The target is a T9SS type A sorting domain-containing protein from Bacteroidales, possibly just one domain of it, and the binder is a 113-residue nanobody. Every structure and outcome here is computed, and none is measured.

Target sequence: MKHILLTSALSLIALLSSASTTGVPESGWESVKSDVQDTRMVVKEPEIEIRTAPLLIVVSTSQQVRIKIFSILGRLVSDATLQPGTSRLSLDSHGVYIVKAGTLTCKVAI

Starting nanobody: QVQLQESGGGLVQAGGSLRLSCAASGNTYGLDFMGWYRQAPGKEREFVAAIFDGDITNYADSVKGRFTISRDNAKNTVYLQMNSLKPEDTAVYYCASESRDYWGQGTQVTVSS

Co-folded model of the target and the binder:
């Protein structure tokens, strides 16, 4: 997200937000209430759906589930516990990732 | 804390085969990733192959079709079967686990022409 042109008066806030985002211990997952458009289904199971779009992973789950995301080289990108509902994660690099959701593991391209 | 021990390296002629093993010990709960990397003299360590939970694998382009990674969960051991070896495969091979936080000491593979 670019705030540079609009936030020149808010550059300190943007810097703090950027620093928080780059070093955030939080998962970066955002709970969403509406359907996420223009996604491709990767996994469709009764209790969990995983979909993708450019730079985006979307998980819909009926139960609490722990999600790990790895780069294809094994670096842990995200480790979070998702609540029932739909959650999205924005990633800053296109590529192939490995998603482990509970006992399910799949390869995704974003 | 996890400890990794590589074995199976050695000297082999070009076109030959070797199988590397990486045995994990200690707290091996939750190992979702194990992988192989290699470092040739004067070069940086590079990715070779990885196996994730669910037997999902990934290979460097330079080894696809020649190398196969596999795992024996009962033994907490990952294998790298290396076929059709070339002199450019000469390197110290390291295994790594759990987000590359744990590394073995390495095993030398030397491929002669």
């Amino acid at each position: 997200m670019k705030h540079i042109l609009l936030t020149s008066a808010l550059s300190l806030i943007a810097l703090l937000s950027s620093a928080s985002t780059t070093g955030v211990p939080e998962s970066g997952w955002e709970s969403v209430k509406s359907d996420v458009q223009d996604t491709r289904m990767v996994v469709k199971e009764p209790e969990i759906e995983i979909r993708t779009a450019p730079l985006l992973i979307v998980v819909s789950t009926s139960q609490q589930v722990r999600i790990k995301i790895f780069s294809i080289l094994g670096r842990l990108v995200s480790d979070a516990t998702l609540q029932p509902g739909t959650s999205r994660l924005s990633l800053d690099s296109h590529g192939v990732y490995i998603v482990k959701a509970g006992t399910l593991t799949c390869k995704v391209a974003i | 804390q996890v400890q990794l021990q590589e074995s199976g390296g050695g000297l082999v002629q070009a076109g030959g085969s070797l199988r590397l093993s990486c045995a994990a010990s200690g707290n091996t709960y939750g190992l979702d990733f194990m992988g192989w990397y290699r470092q040739a003299p004067g070069k940086e360590r590079e990715f070779v192959a990885a196996i994730f939970d669910g037997d999902i694998t990934n290979y460097a382009d330079s080894v696809k079709g020649r190398f196969t990674i596999s795992r024996d969960n009962a033994k907490n051991t990952v294998y790298l079967q290396m076929n059709s070896l070339k002199p450019e495969d000469t390197a110290v091979y390291y295994c790594a686990s759990e987000s590359r936080d744990y590394w073995g000491q390495g095993t030398q593979v030397t491929v002669s022409s």

Residues are numbered sequentially along each chain, without an antibody numbering scheme.

The starting design sits against the target's strands and a loop running from Ile72 to Leu76. In the binder's CDR1, Asp32 forms salt bridges with target Lys68 and Lys100, while Phe33 rests on the loop. In CDR2, Phe52 covers a hydrophobic patch and Asp53 also pairs with Lys100. Framework residues Tyr37 and Phe47 meet target Leu73, and CDR3 lies beside target Arg75 and Leu76.

Each mutant is made from, and compared with, the best design so far, called the parent.

## G30S

The binder's Gly30, in CDR1, only grazes target Lys68. What does a small polar side chain do here?

Prediction: G30S is tolerated, and the parent stays. Ser30 is just as loosely engaged with Lys68. Binder Arg100 no longer sits close to target Arg75, but this brings no clear benefit.

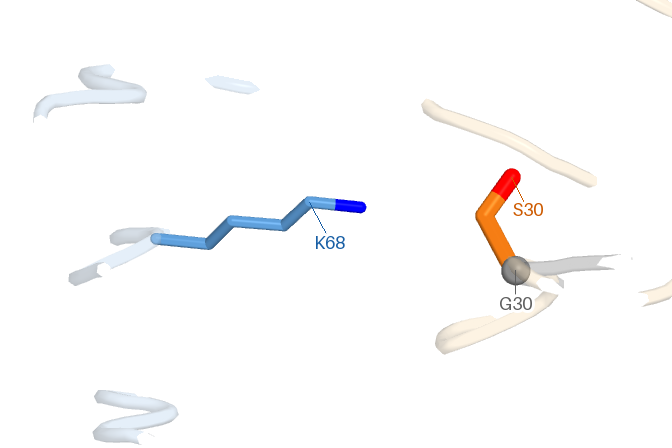
G30S beside target Lys68, with the old residue in gray, the new one in orange and the target's residues in blue. Only one of the repeated predictions is pictured each time, with dashes for its possible hydrogen bonds; the text counts only contacts that most of the models share.

## D32Y/T57A/S99T

Besides its salt bridges, binder Asp32 packs against target Phe70. Thr57 in CDR2 hydrogen-bonds through its backbone to target Lys107, and Ser99 in CDR3 touches target Leu76. How does changing all three play out?

Prediction: The combination is strongly disfavored by the calculation, with no reliable binding pose. Losing the acid between the lysines is a plausible cause, though the mutations cannot be separated.

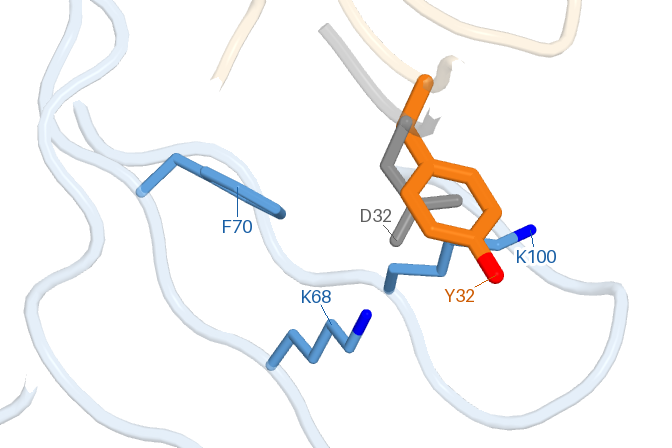
D32Y with target Lys68, Phe70 and Lys100.

## F52Y

Binder Phe52 lies against target Phe70, Ile72, Gly74 and Ile98. What happens when its ring gains a hydroxyl?

Prediction: The modelled interaction gets weaker, and the nanobody's placement becomes uncertain. A hydroxyl needs both room and a hydrogen-bond partner, and this greasy patch may offer neither.

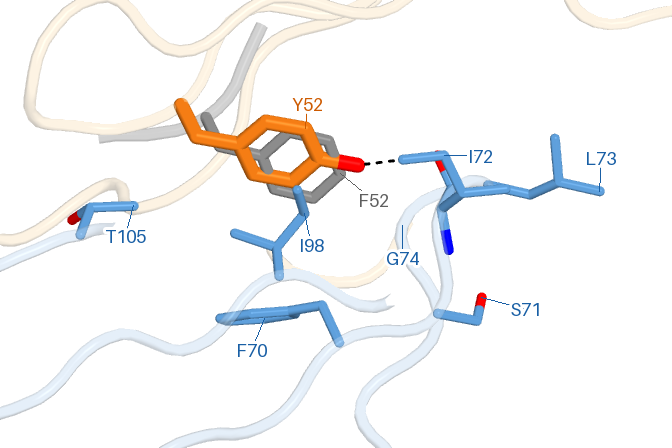
F52Y with target residues including Phe70, Ile72, Gly74 and Ile98.

## D32A/T57Y/E98V

This mutant replaces the binder's lysine-pairing Asp32, its Thr57 beside target Lys107, and CDR3's Glu98, which brushes target Lys68. What comes of three less polar residues?

Prediction: The set is predicted to be very damaging, and no dependable pose emerges. Removing acids from a lysine-rich surface probably costs attraction, although the bulky Tyr57 could also contribute.

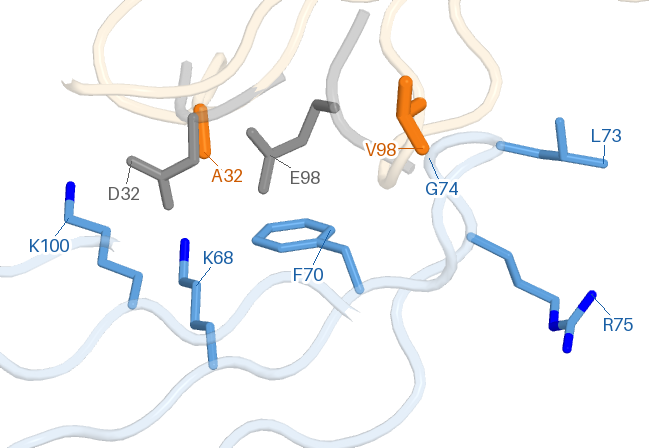
D32A and E98V, laid onto the parent's pose, near target Lys68, Phe70 and Lys100.

## D32E/F33I/R100Q

Binder Asp32 bridges the lysines, Phe33 contacts target Leu73 and Gly74, and Arg100 sits near the like-charged target Arg75. How do a longer acid, a branched hydrophobe and a neutral amide fare?

Prediction: The modelled interaction gets much weaker, with no trustworthy pose. Any relief from removing the arginine's charge is apparently outweighed, but the cause cannot be pinned on one mutation.

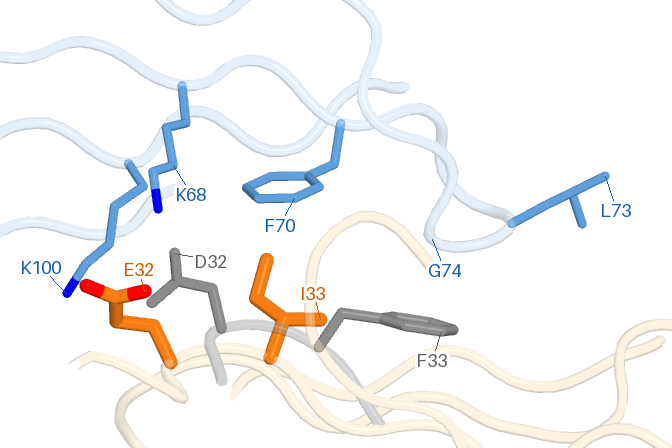
D32E and F33I with target Lys68, Phe70, Leu73, Gly74 and Lys100.

## G30D/L31I/R100F

Binder Gly30 hardly reaches target Lys68, Leu31 has no consistent target contact, and Arg100 faces target Arg75. What follows from an acid, a leucine isomer and an aromatic ring in their places?

Prediction: The trio is predicted to be advantageous and becomes the parent. Asp30 forms salt bridges with target Arg66 and Lys68 and a backbone hydrogen bond to Lys68, though it also approaches the target's acidic Asp79. Phe100 packs against Gly74 and Arg75, while Ile31 remains uninvolved. Binder Phe33 trades Leu73 for Phe70, which Glu98 now touches too. Better charge matching at both 30 and 100 could explain the gain, but their shares are unknown.

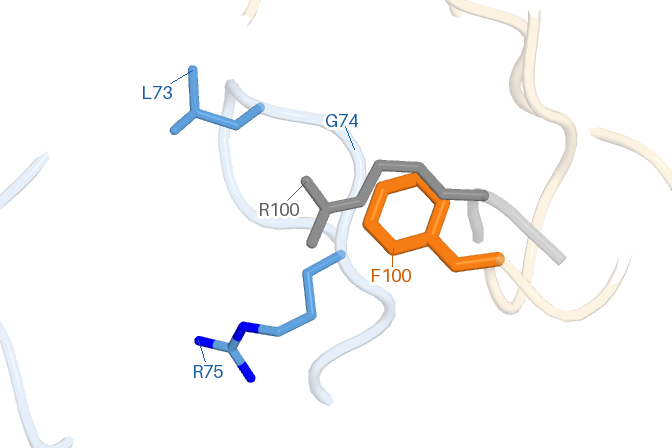
R100F with target Leu73, Gly74 and Arg75.

## D32E

In the new parent, binder Asp32 still pairs with target Lys68 and Lys100 and touches Phe70. What does one extra methylene do, with the charge unchanged?

Prediction: D32E is heavily disfavored by the calculation, which finds no convincing pose. Charge alone is evidently insufficient. The longer side chain probably cannot put its carboxylate in the same spot between the lysines.

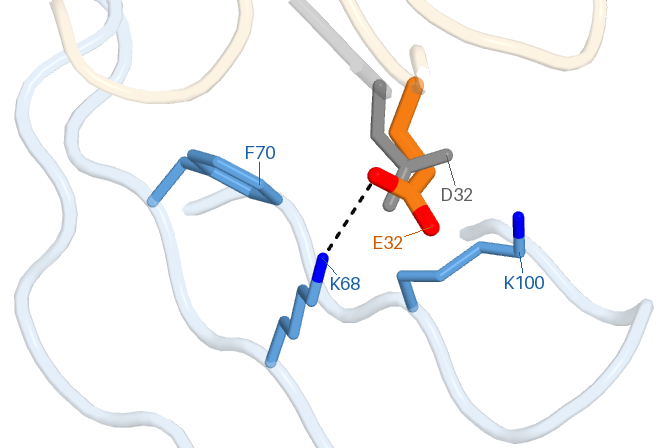
D32E with target Lys68, Phe70 and Lys100.

## D32N

Asparagine has nearly the shape of the binder's lysine-bridging Asp32, but no charge. How does that exchange turn out?

Prediction: It is predicted to be severely damaging, again leaving the pose unresolved. An amide can hydrogen-bond but cannot form salt bridges. Taken with D32E, this suggests that the site needs both the charge and the short reach of aspartate.

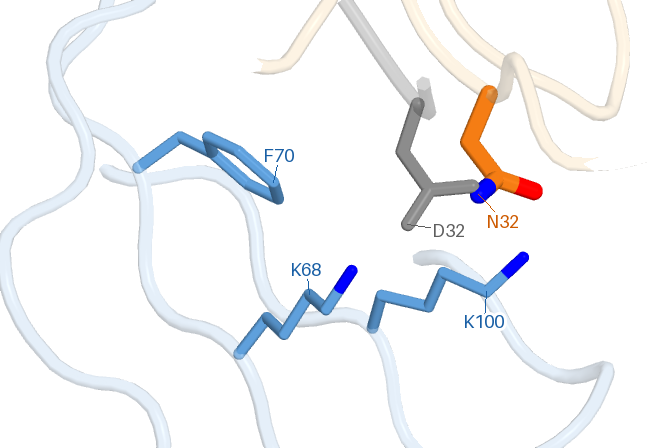
D32N with target Lys68, Phe70 and Lys100.

## F33H/F52S/N58V

Binder Phe33 rests on target Phe70 and Gly74, and Phe52 covers the hydrophobic patch. Asn58 in CDR2 touches target Ile72 and hydrogen-bonds to its backbone. What if the phenylalanines turn polar and the asparagine nonpolar?

Prediction: The modelled interaction becomes far weaker, without a credible pose. Serine cannot cover the same surface and valine's side chain cannot hydrogen-bond, so several losses may add up.

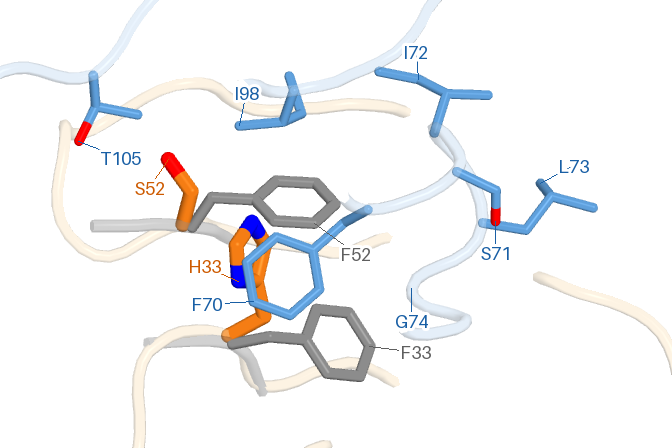
F33H and F52S, laid onto the parent's pose, near target Phe70, Ile72, Gly74 and Ile98.

## D30E

Binder Asp30 pairs with target Arg66 and Lys68, close to Asp79. How does a longer acid behave here?

Prediction: D30E is disfavored by the calculation. Glu30 loses the salt bridges and the backbone hydrogen bond, keeping only a faint contact with Lys68. Aspartate's length seems better matched to these basic residues.

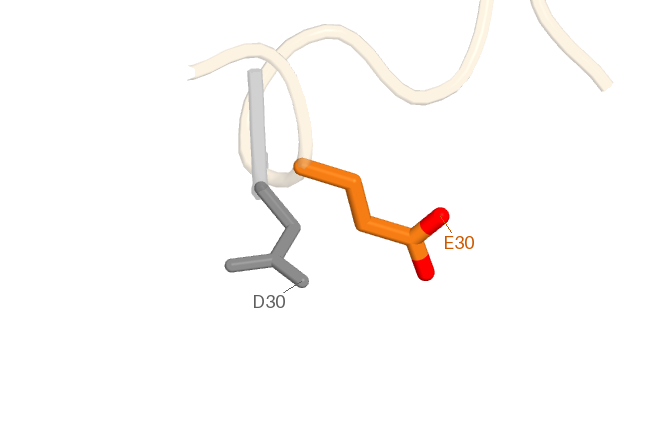
D30E, with the parent laid onto the new pose and no target residue close enough to draw.

## S99G

In this parent, the binder's Ser99 has no lasting contact with the target. What is the effect of removing its side chain?

Prediction: The modelled interaction gets stronger, and S99G is carried forward. Gly99 lightly touches target Phe70, Gly74 and Leu76, and binder Ile56 gains packing against target Ile98. Glycine's small size and backbone freedom may let CDR3 settle closer.

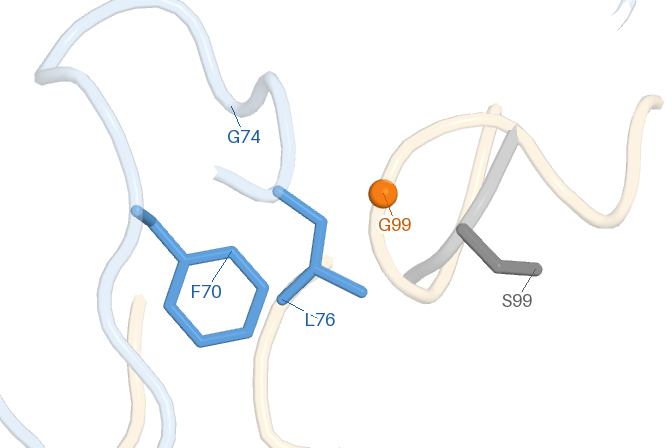
S99G, with the parent laid onto the new pose, near target Phe70, Gly74 and Leu76.

## D32Y

Binder Asp32 retains its contacts with target Lys68, Phe70 and Lys100. What does tyrosine do here as the only mutation?

Prediction: The calculation strongly disfavors it. Tyr32 lies against the lysines but has neither the salt bridges nor the Phe70 contact, and binder Asp53 loses its packing on Lys100. An aromatic ring appears to be a poor substitute for charge pairing.

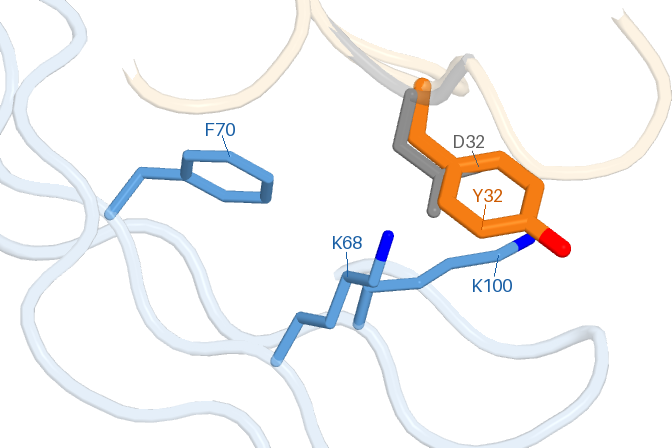
D32Y with target Lys68, Phe70 and Lys100.

## F33I/I56L/G99A

Binder Phe33 contacts target Phe70 and Gly74, Ile56 in CDR2 lies on target Ile98, Thr105 and Cys106, and Gly99 skims the target loop. What do three nonpolar replacements bring?

Prediction: Together they are predicted to be highly damaging, and no pose is well supported. Altered branching or an added methyl at 99 might spoil a close fit, but the contacts do not identify a cause.

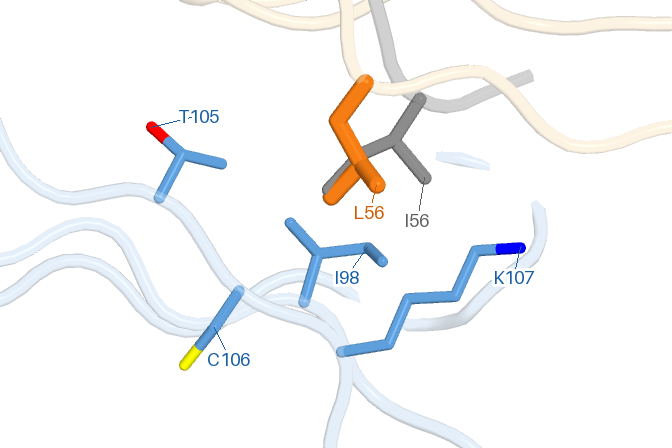
I56L with target Ile98, Thr105, Cys106 and Lys107.

## D53W

Binder Asp53 forms a salt bridge with target Lys100 and a hydrogen bond with Thr105, packing against both. How does a large aromatic residue compare?

Prediction: The modelled interaction weakens. Trp53 still touches Lys100, hydrogen-bonds to the backbone of target Thr103 and uses its own backbone to bond with Thr105. Binder Asp32 also gains packing on Lys68. These contacts apparently do not repay the lost salt bridge.

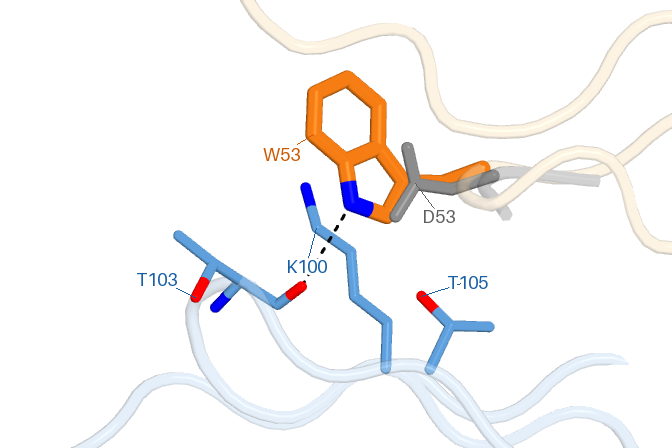
D53W with target Lys100, Thr103 and Thr105.

## D30A/G99D/F100K

Binder Asp30 pairs with target Arg66 and Lys68, Gly99 skims the loop, and Phe100 rests on target Gly74 and Arg75. What happens when charge is removed from CDR1 and added to CDR3?

Prediction: This mutant is disfavored by a wide margin in the calculation. Ala30 keeps only the backbone hydrogen bond to Lys68, Asp99 finds no stable partner, and Lys100 of the binder scarcely reaches Arg75. Binder Ile56 also leaves target Ile98. Lost salt bridges and lost packing probably both contribute.

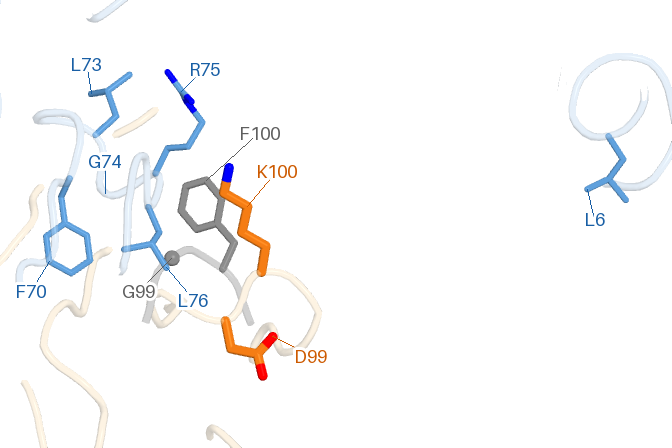
F100K and G99D with target residues including Phe70, Gly74, Arg75 and Leu76.

## F33M

Binder Phe33 packs against target Phe70 and Gly74. How does a flexible, unbranched hydrophobe do in place of the ring?

Prediction: F33M is favored by the calculation and joins the parent. Met33 touches the same residues, so the contacts alone do not explain the gain. Its flexible chain may fit the surface more closely.

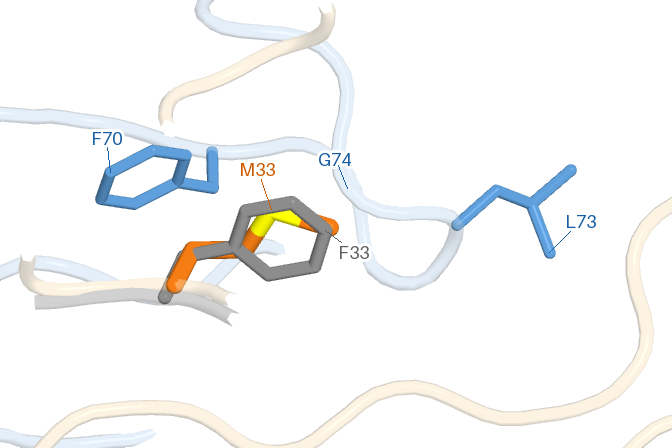
F33M with target Phe70, Leu73 and Gly74.

## D32Q

With Met33 next door, binder Asp32 still bridges target Lys68 and Lys100 and contacts Phe70. What does glutamine make of this site?

Prediction: D32Q is predicted to be damaging. Gln32 keeps the packing but loses the salt bridges, and binder Asp53 loses its hydrogen bond to target Thr105. Filling the space without supplying the charge again seems inadequate.

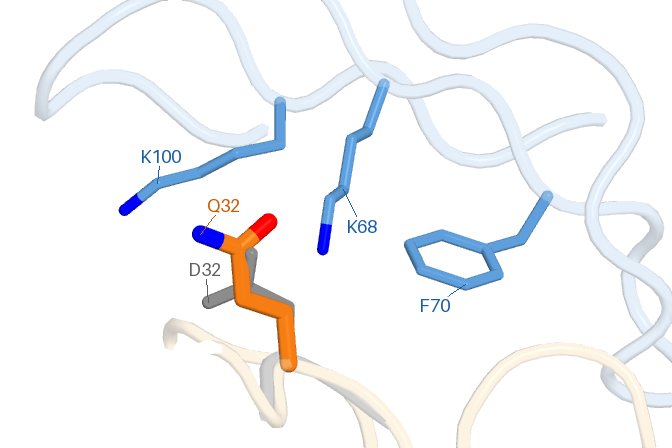
D32Q with target Lys68, Phe70 and Lys100.

## E98G

Binder Glu98 now forms a salt bridge with target Lys68 and packs against Phe70. What happens without its side chain?

Prediction: E98G is tolerated, with no clear change, so the parent is kept. Gly98 only brushes target Leu76. Binder Asp30 loses its salt bridge to Lys68, and Asp53 its hydrogen bond to Thr105. The contacts leave it unclear why these losses cost so little.

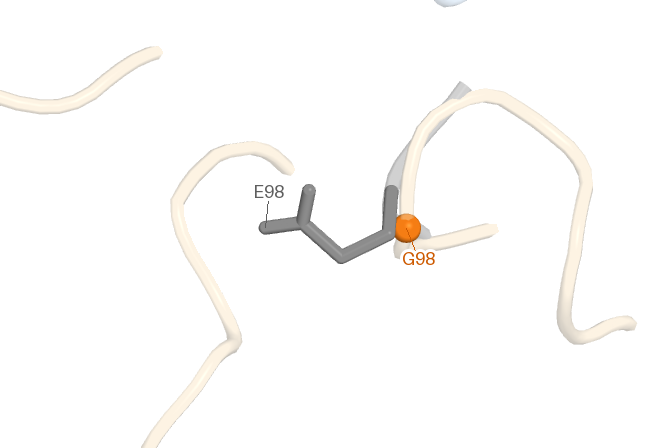
E98G, with the parent laid onto the new pose and no target residue close enough to draw.

## The resulting design

The best design carries G30D/L31I/F33M/S99G/R100F. It has a confidently modelled interface and is predicted to bind far better than the start.

Final sequence: QVQLQESGGGLVQAGGSLRLSCAASGNTYDIDMMGWYRQAPGKEREFVAAIFDGDITNYADSVKGRFTISRDNAKNTVYLQMNSLKPEDTAVYYCASEGFDYWGQGTQVTVSS

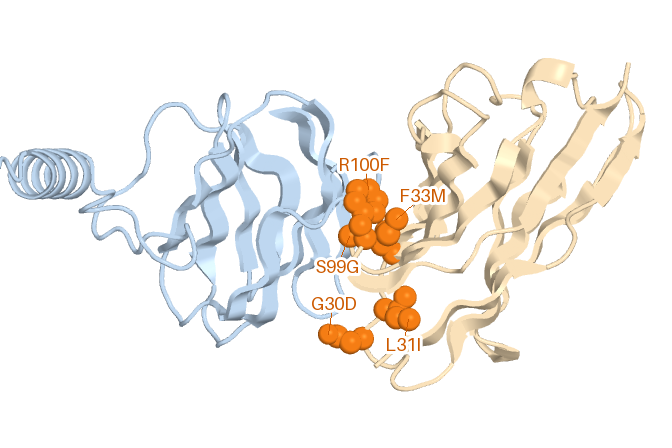
The final complex, with the target in pale blue, the binder in pale orange and the side chains that differ from the start as orange spheres.

## What this target wants

The predictions favor short acids facing the target's basic strand residues. Binder Asp32, between Lys68 and Lys100, is the clearest case, since Glu, Asn, Gln and Tyr each weaken the modelled interaction on their own. Aspartate is also preferred to glutamate at 30, facing Arg66 and Lys68, and to tryptophan at 53, beside Lys100. Glu98 is dispensable despite its salt bridge.

Around target Phe70 and the adjoining loop, the predictions favor well-fitted nonpolar side chains: methionine at binder position 33 and phenylalanine at 52. Glycine is favored at 99, where it ends up in a backbone-to-backbone hydrogen bond with target Gly74. Phe100 packs against Arg75, though its benefit is never isolated. Binder Tyr37, Phe47, Ile56 and Asn58 complete the interface, but none is tested alone.

The calculations argue against neutralizing Asp32, lengthening the acids at 30 and 32, trading Asp53 for bulk, or adding a hydroxyl to Phe52. More tentatively, they discourage a side chain at 99 or a positive charge opposite target Arg75.